# An Antibody Fv Against a Bacterial Hydrolase: A Study in Recognition

The target is a hydrolase from bacteria, possibly one domain of a longer protein.

Target sequence: MKPNRVIYVDVDDTLIRTAGRKQIPMPASADYVRRMHSEGNQLYCWSRGGSEYARGVCESLGIADCFVAFLPKPDVLLDDRGSDVLDYCEVILPGNASNH

Starting antibody Fv, heavy chain (HC) and light chain (LC), each numbered sequentially: VH: EVQLQESGPSLVKPSQTLSLTCSVTGDTDFIFFWSWIRKFPGNKLEYMGYILYGGSTNYHPSLKSRISITRDTSKNQHYLQLSSVTTEDTATYYCANIFQGYWGEGTLVTVSA VL: DIVLTQSPATLSVTPGDSVSLSCRASQSVRNLLHWYQQKSHESPRLLIKYTDELISGIPSRFSGSGSGTDFTLSINSVETEDFGMYFCQQSNNFRITFGGGTKLEIK

Every structure and every verdict on binding below is a computer prediction; none has been measured.

## CDR-H1, CDR-H2 and the light-chain loops

The first candidate carries three mutations: G to S at position 54 of HC, in CDR-H2; L to S at position 32 of LC, in CDR-L1; and I to K at position 55 of LC, in CDR-L2. What the old residues touch is unknown, because the model cannot place the starting template dependably on the target. The candidate is less likely to bind, by the model, so the template stays. It has no dependable pose either, and the contacts cannot say which mutation matters.

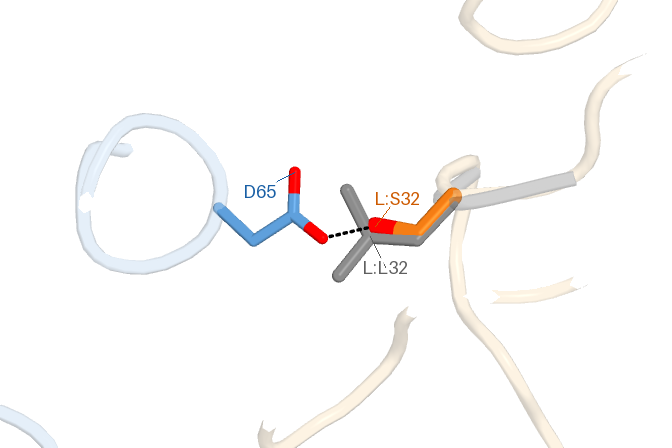
LC L32S beside target residue D65, with the old side chain gray, the new one orange and the target blue; the old binder is laid onto the new pose. Here and below, any dashes link polar atoms that lie close in one sampled model; the discussion ignores those that don't recur across predictions.

The next candidate, built on the same template, combines F to H at position 32 of HC (CDR-H1), G to A at position 54 of HC, and F to Y at position 94 of LC (CDR-L3). Again the old contacts are unresolved. Predicted affinity falls, and the template is kept. No reliable contacts appear. Histidine and tyrosine are both more polar than phenylalanine, which may count against them, but the three changes cannot be separated.

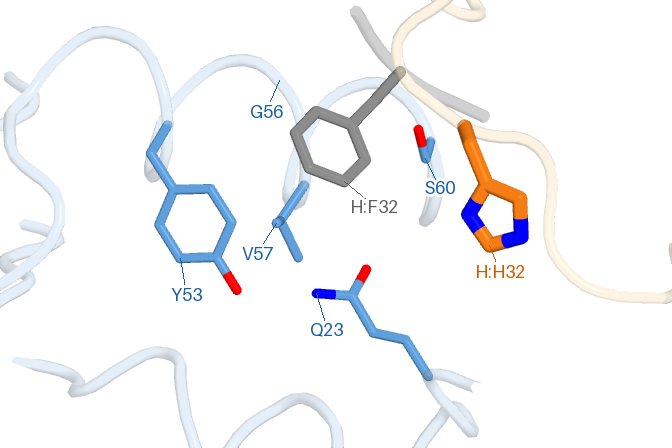
HC F32H near target residues Q23, Y53, G56, V57 and S60.

At the same HC positions, another candidate has F to T at 32 and G to Y at 54, along with Y to N at position 50 of LC, in CDR-L2. The template still offers no trustworthy contacts for comparison. The trio is predicted to weaken binding and is not carried forward. Its own placement is equally uncertain. Two aromatic side chains are lost and one is gained elsewhere, a trade that may be unfavorable, though no single mutation can be blamed.

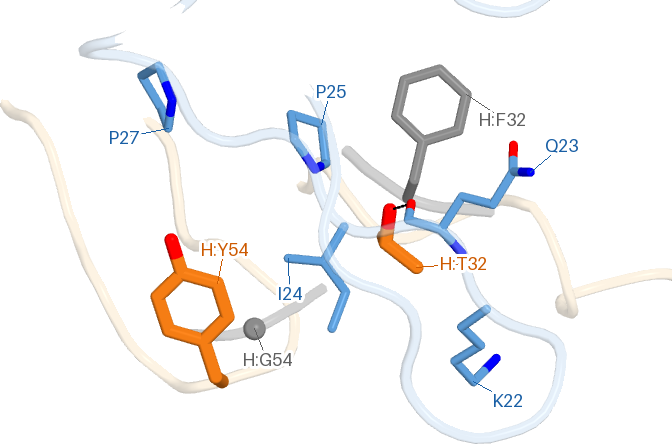
HC F32T and G54Y near target residues K22, Q23, I24, P25 and P27, with the old binder laid onto the new pose.

A single mutation follows: F to S at position 30 of HC, in CDR-H1. The partners of F30 are not yet known with confidence. By the model, this candidate is less likely to bind than the template, which remains in place. S30 gains no dependable contact. Because nothing else changes, the predicted loss belongs to this position, plausibly because serine is small and polar where phenylalanine is large and nonpolar.

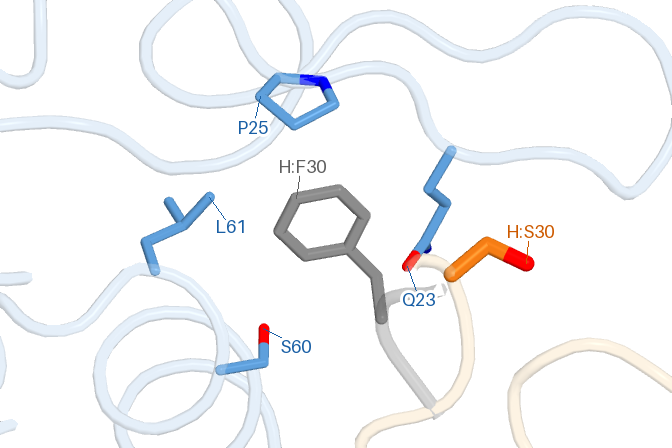
HC F30S near target residues Q23, P25, S60 and L61.

The following candidate changes only LC: R to K at position 30 in CDR-L1, S to I at position 56 in CDR-L2, and F to S at position 94 in CDR-L3. None of the old residues has a confident partner in the template. Predicted affinity drops, and the template survives. The new pose is no clearer. Lysine keeps the positive charge of arginine, whereas S94 gives up an aromatic ring; that loss may contribute, but the test does not isolate it.

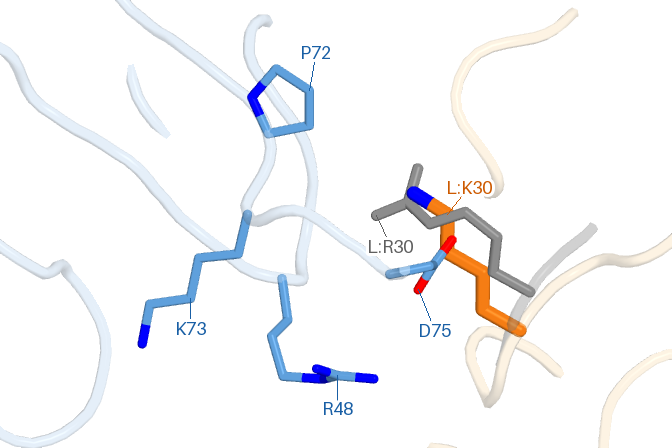
LC R30K near target residues R48, P72, K73 and D75.

## The tips of CDR-H1 and CDR-H2

Three HC mutations come together here: I to L at position 31 and F to P at position 32, both in CDR-H1, and G to L at position 54 in CDR-H2. The old residues still have no assignable contacts. This candidate is more likely to bind, by the model, and becomes the template. A confident pose now emerges. P32 lightly meets the target's Q23, G56, V57 and S60, L54 rests against E59, and L31 has no lasting contact. The added nonpolar surface of L54 may help, but the credit is shared among all three.

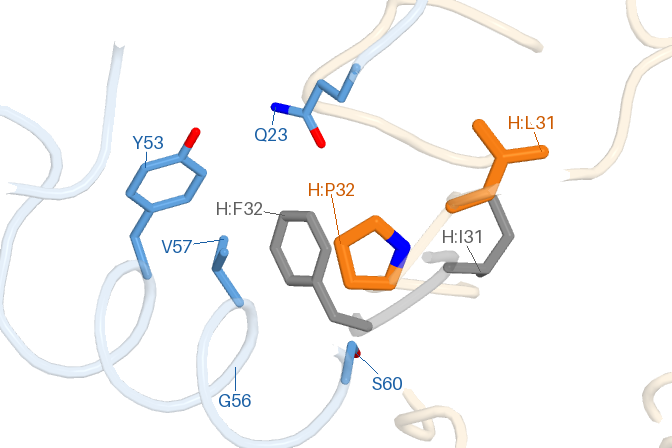
HC I31L and F32P near target residues Q23, Y53, G56, V57 and S60.

With a pose in hand, the old contacts can be read. One candidate puts K for F at position 30 of HC, A for L at position 54 of HC, and R for E at position 53 of LC, in CDR-L2. In the template, F30 packs against the target's I16, Q23, P25, V57, S60 and L61; L54 lies on E59; and LC E53 forms a salt bridge with R48. Predicted affinity falls sharply, and the template stands. The confident pose disappears. Charge is a likely factor, since K30 would enter a largely nonpolar patch and R53 would face the like charge of R48, but the mutations are not separated.

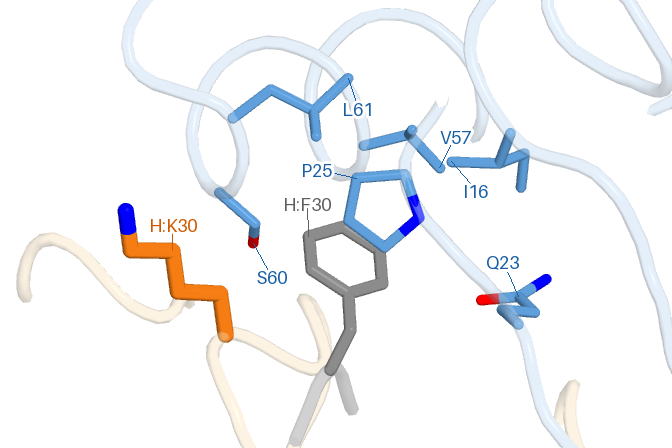
HC F30K near target residues I16, Q23, P25, V57, S60 and L61, with the variant laid onto the earlier design's pose.

Glutamine enters at three places in another candidate: for F at position 30 of HC, for N at position 58 of HC in CDR-H2, and for L at position 32 of LC. F30 has the broad contacts just described, N58 only grazes the target's E52, and LC L32 lightly meets R48 and G49. The model sees a much weaker binder, and the template is unchanged. No dependable pose remains. Replacing two nonpolar side chains with polar ones is a plausible cause, with F30 having the most contact to lose.

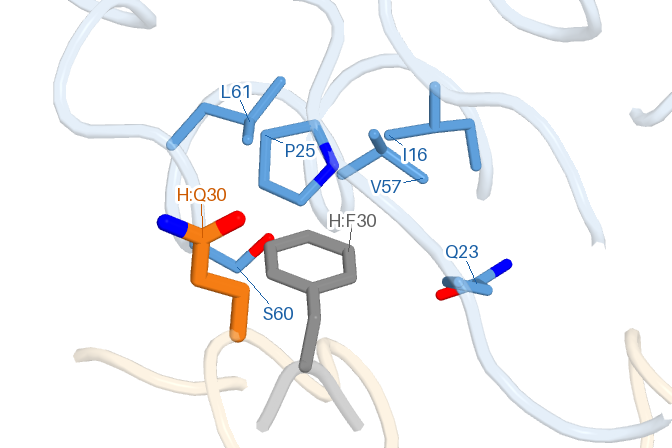
HC F30Q near target residues I16, Q23, P25, V57, S60 and L61.

## CDR-H3 and HC position 33

In CDR-H3, one candidate has Y to N at position 102 of HC. In the template, Y102 packs against the target's R21. The prediction hardly moves: the candidate is about as likely to bind as the template, which is retained. N102 now only brushes R21, and LC I55 loses its own packing on that arginine. The contacts do not explain why this thinning costs so little.

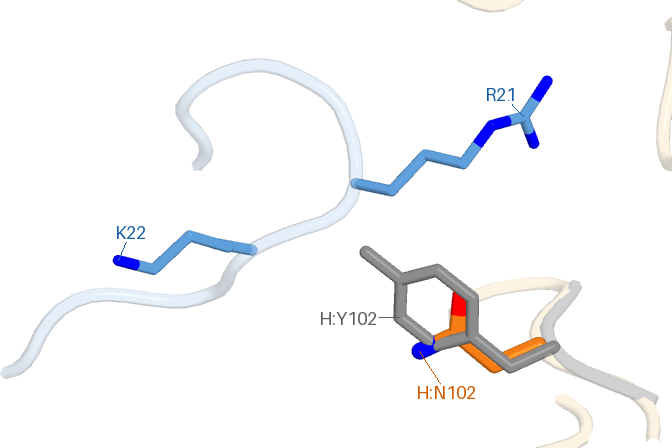
HC Y102N near target residues R21 and K22.

The next candidate pairs F to L at position 33 of HC, in CDR-H1, with N to R at position 58 of HC. F33 packs on the target's Y53 and G56, while N58 has only its slight contact with E52. Together the mutations are predicted to weaken binding severely, so the template holds. The model no longer finds a confident pose. Leucine is nonpolar but lacks an aromatic ring, a possible cause, though the arginine at 58 confuses the reading.

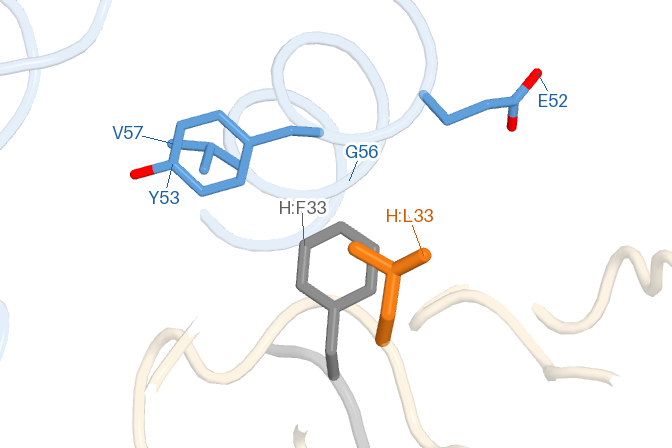
HC F33L near target residues E52, Y53, G56 and V57.

The same F to L mutation at position 33 of HC is then made alone on that template, again replacing the residue that packs on Y53 and G56. The candidate is far less likely to bind, by the model, and is set aside. Its pose is lost as well. This one change is therefore enough for a large predicted drop, which suggests that the aromatic ring matters beside Y53.

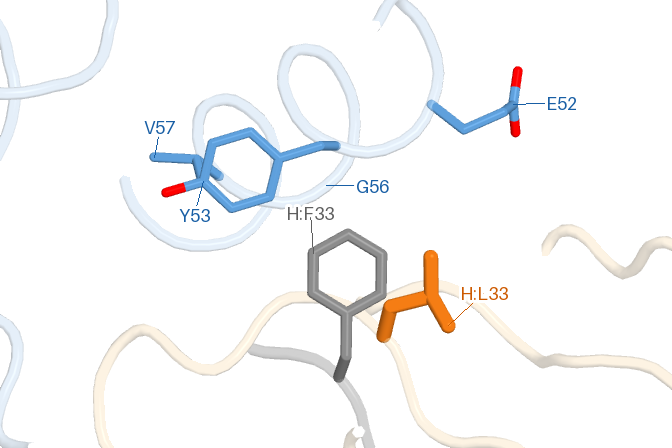
HC F33L as a single mutation, near target residues E52, Y53, G56 and V57.

## CDR-H2 and CDR-H3 together

A candidate with three HC mutations has S to K at position 56 and N to R at position 58, both in CDR-H2, plus Y to N at position 102 in CDR-H3. The old S56 hydrogen-bonds to the target's E59, N58 grazes E52, and Y102 packs on R21. Predicted affinity rises, and this becomes the template. K56 packs on E59 and forms a salt bridge with it; R58 pairs with E52, although the target's like-charged R55 is close. N102 only brushes R21. The backbones of P32 and Y53 gain hydrogen bonds to S60, and L54 now packs there too, while F30 loses V57 and LC I55 loses R21. Opposite charges in CDR-H2 offer a likely reason, but the gain belongs to the set.

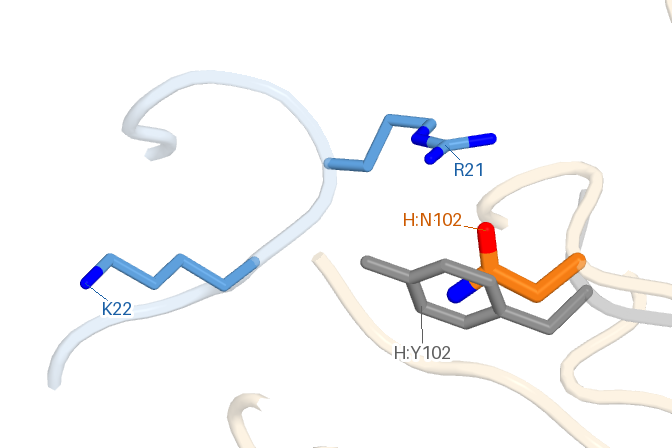
HC Y102N, in the candidate that also carries S56K and N58R, near target residues R21 and K22.

Two further HC mutations are T to S at position 28 in CDR-H1 and Q to T at position 100 in CDR-H3. T28 has no lasting contact, whereas Q100 hydrogen-bonds to and packs on the target's Q23. The pair is predicted to strengthen binding and passes into the template. S28 lightly touches K22 and Q23. T100 packs on R21 and Q23, and its side chain hydrogen-bonds to the backbone of R21. Elsewhere, V2 packs on K22 and N97 hydrogen-bonds to Q23, though F30 gives up I16. Threonine's smaller, still polar side chain may suit this spot, but the two mutations share the credit.

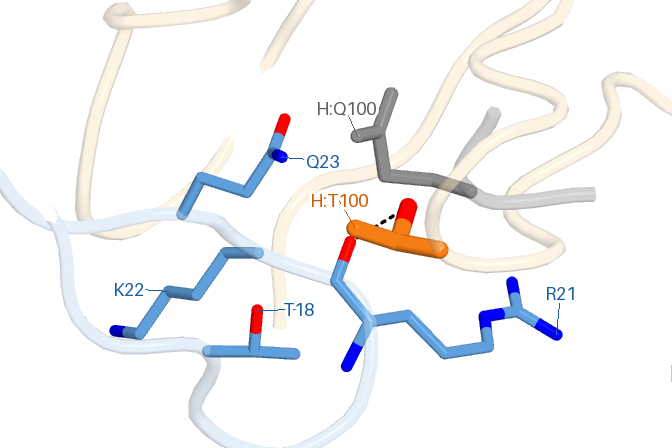
HC Q100T near target residues T18, R21, K22 and Q23.

## CDR-H1 beside its neighbors

Another candidate has F to Y at position 30 of HC, N to D at position 97 of HC in CDR-H3, and F to Y at position 94 of LC. F30 packs on the target's Q23, P25, S60 and L61, N97 hydrogen-bonds to Q23, and LC F94 packs on E52. The candidate is less likely to bind, by the model, and the template stays. Y30 keeps only Q23 and P25, D97 has no lasting contact, and LC Y94 merely skims E52. T100 loses its contacts with R21, partly offset by a hydrogen bond from the backbone of G101. Tyrosine's added polarity may be unwelcome at position 30, but the effects are mixed.

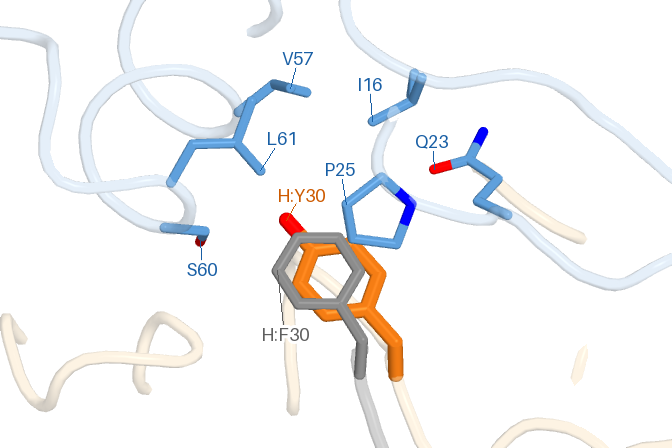
HC F30Y near target residues I16, Q23, P25, V57, S60 and L61.

Position 31 of HC changes next, alone, from L to I, the residue the starting antibody has there. L31 makes no lasting contact with the target. Predicted affinity nevertheless rises, and the candidate becomes the template. I31 touches nothing steadily either, but its neighbor F30 again packs on the target's I16. The benefit may therefore be indirect, through the loop, though the contacts do not settle it.

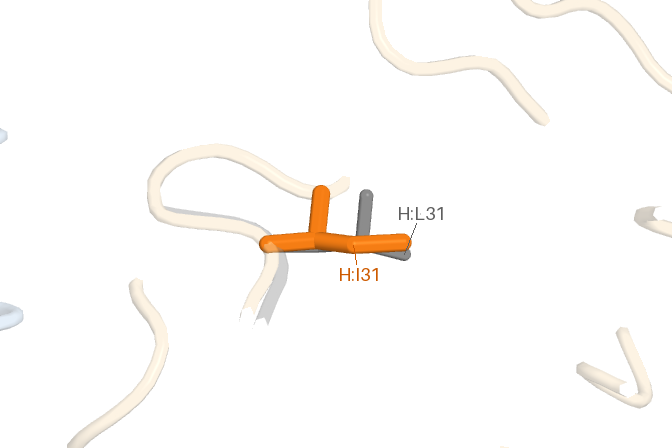
HC L31I, where no target residue is close enough to be drawn.

The next candidate joins F to L at position 30 of HC with N to Y at position 102 of HC. F30 packs on the target's I16, P25, S60 and L61, and N102 both hydrogen-bonds to R21 and packs on it. The pair is predicted to weaken binding drastically, and the template is kept. No confident pose survives. L30 is nonpolar but smaller than phenylalanine and has no ring, which may leave the patch poorly filled; the share due to Y102 is unknown.

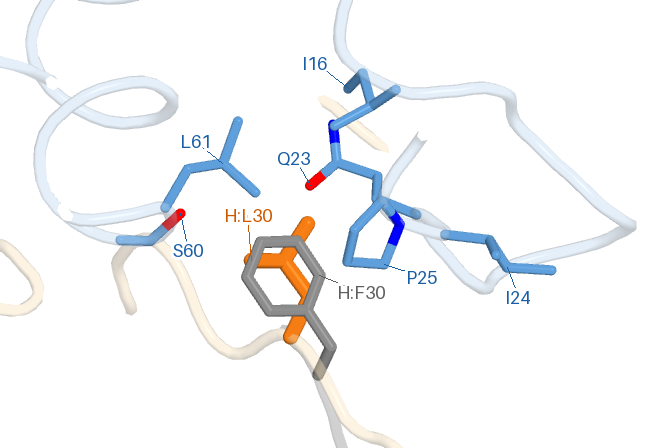
HC F30L near target residues I16, Q23, I24, P25, S60 and L61.

## The assembled interface

The best design is the candidate completed by I31. It is far more likely to bind than the starting antibody, by the model, and differs from it in HC by T28S, F32P, G54L, S56K, N58R, Q100T and Y102N.

Best design, HC and LC: VH: EVQLQESGPSLVKPSQTLSLTCSVTGDSDFIPFWSWIRKFPGNKLEYMGYILYLGKTRYHPSLKSRISITRDTSKNQHYLQLSSVTTEDTATYYCANIFTGNWGEGTLVTVSA VL: DIVLTQSPATLSVTPGDSVSLSCRASQSVRNLLHWYQQKSHESPRLLIKYTDELISGIPSRFSGSGSGTDFTLSINSVETEDFGMYFCQQSNNFRITFGGGTKLEIK

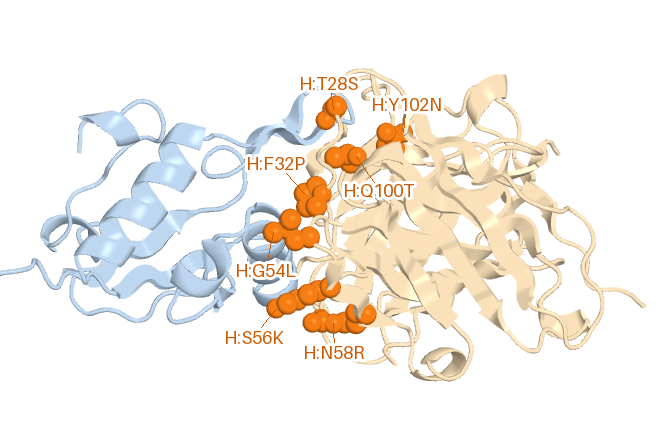
The whole complex, target pale blue and binder pale orange, with the side chains that differ from the start as orange spheres.

## What this target wants from a binder

The predictions favor an aromatic, nonpolar anchor in CDR-H1. HC F30 fills a patch formed by the target's I16, P25, S60 and L61, and every replacement tried (S, K, Q, Y and L) fares worse, although only serine was tested alone. F33, against Y53 and G56, has the clearest support: leucine by itself brings a large predicted loss. P32 and L54 suit their places as nonpolar residues, but they arrived together.

Around this core, charge and polarity should match the target. HC K56 pairs with E59, D27 with K22, and E1 with R21. R58 is less certain, since its link to E52 is not among the contacts of the final pose. In CDR-H3, the polar N97, T100 and N102 suit Q23 and R21, though tyrosine at 102 once did about as well as asparagine.

On LC, the predictions favor keeping R30 near D75, E53 against R48, and F94 on E52, with L32 and Y50 beside G49. Changes at these positions were tested only in groups, so their separate worth is open. What to avoid is polar or charged substitution at HC position 30, loss of the ring at HC position 33, and, more tentatively, positive charge at LC position 53, where R48 waits.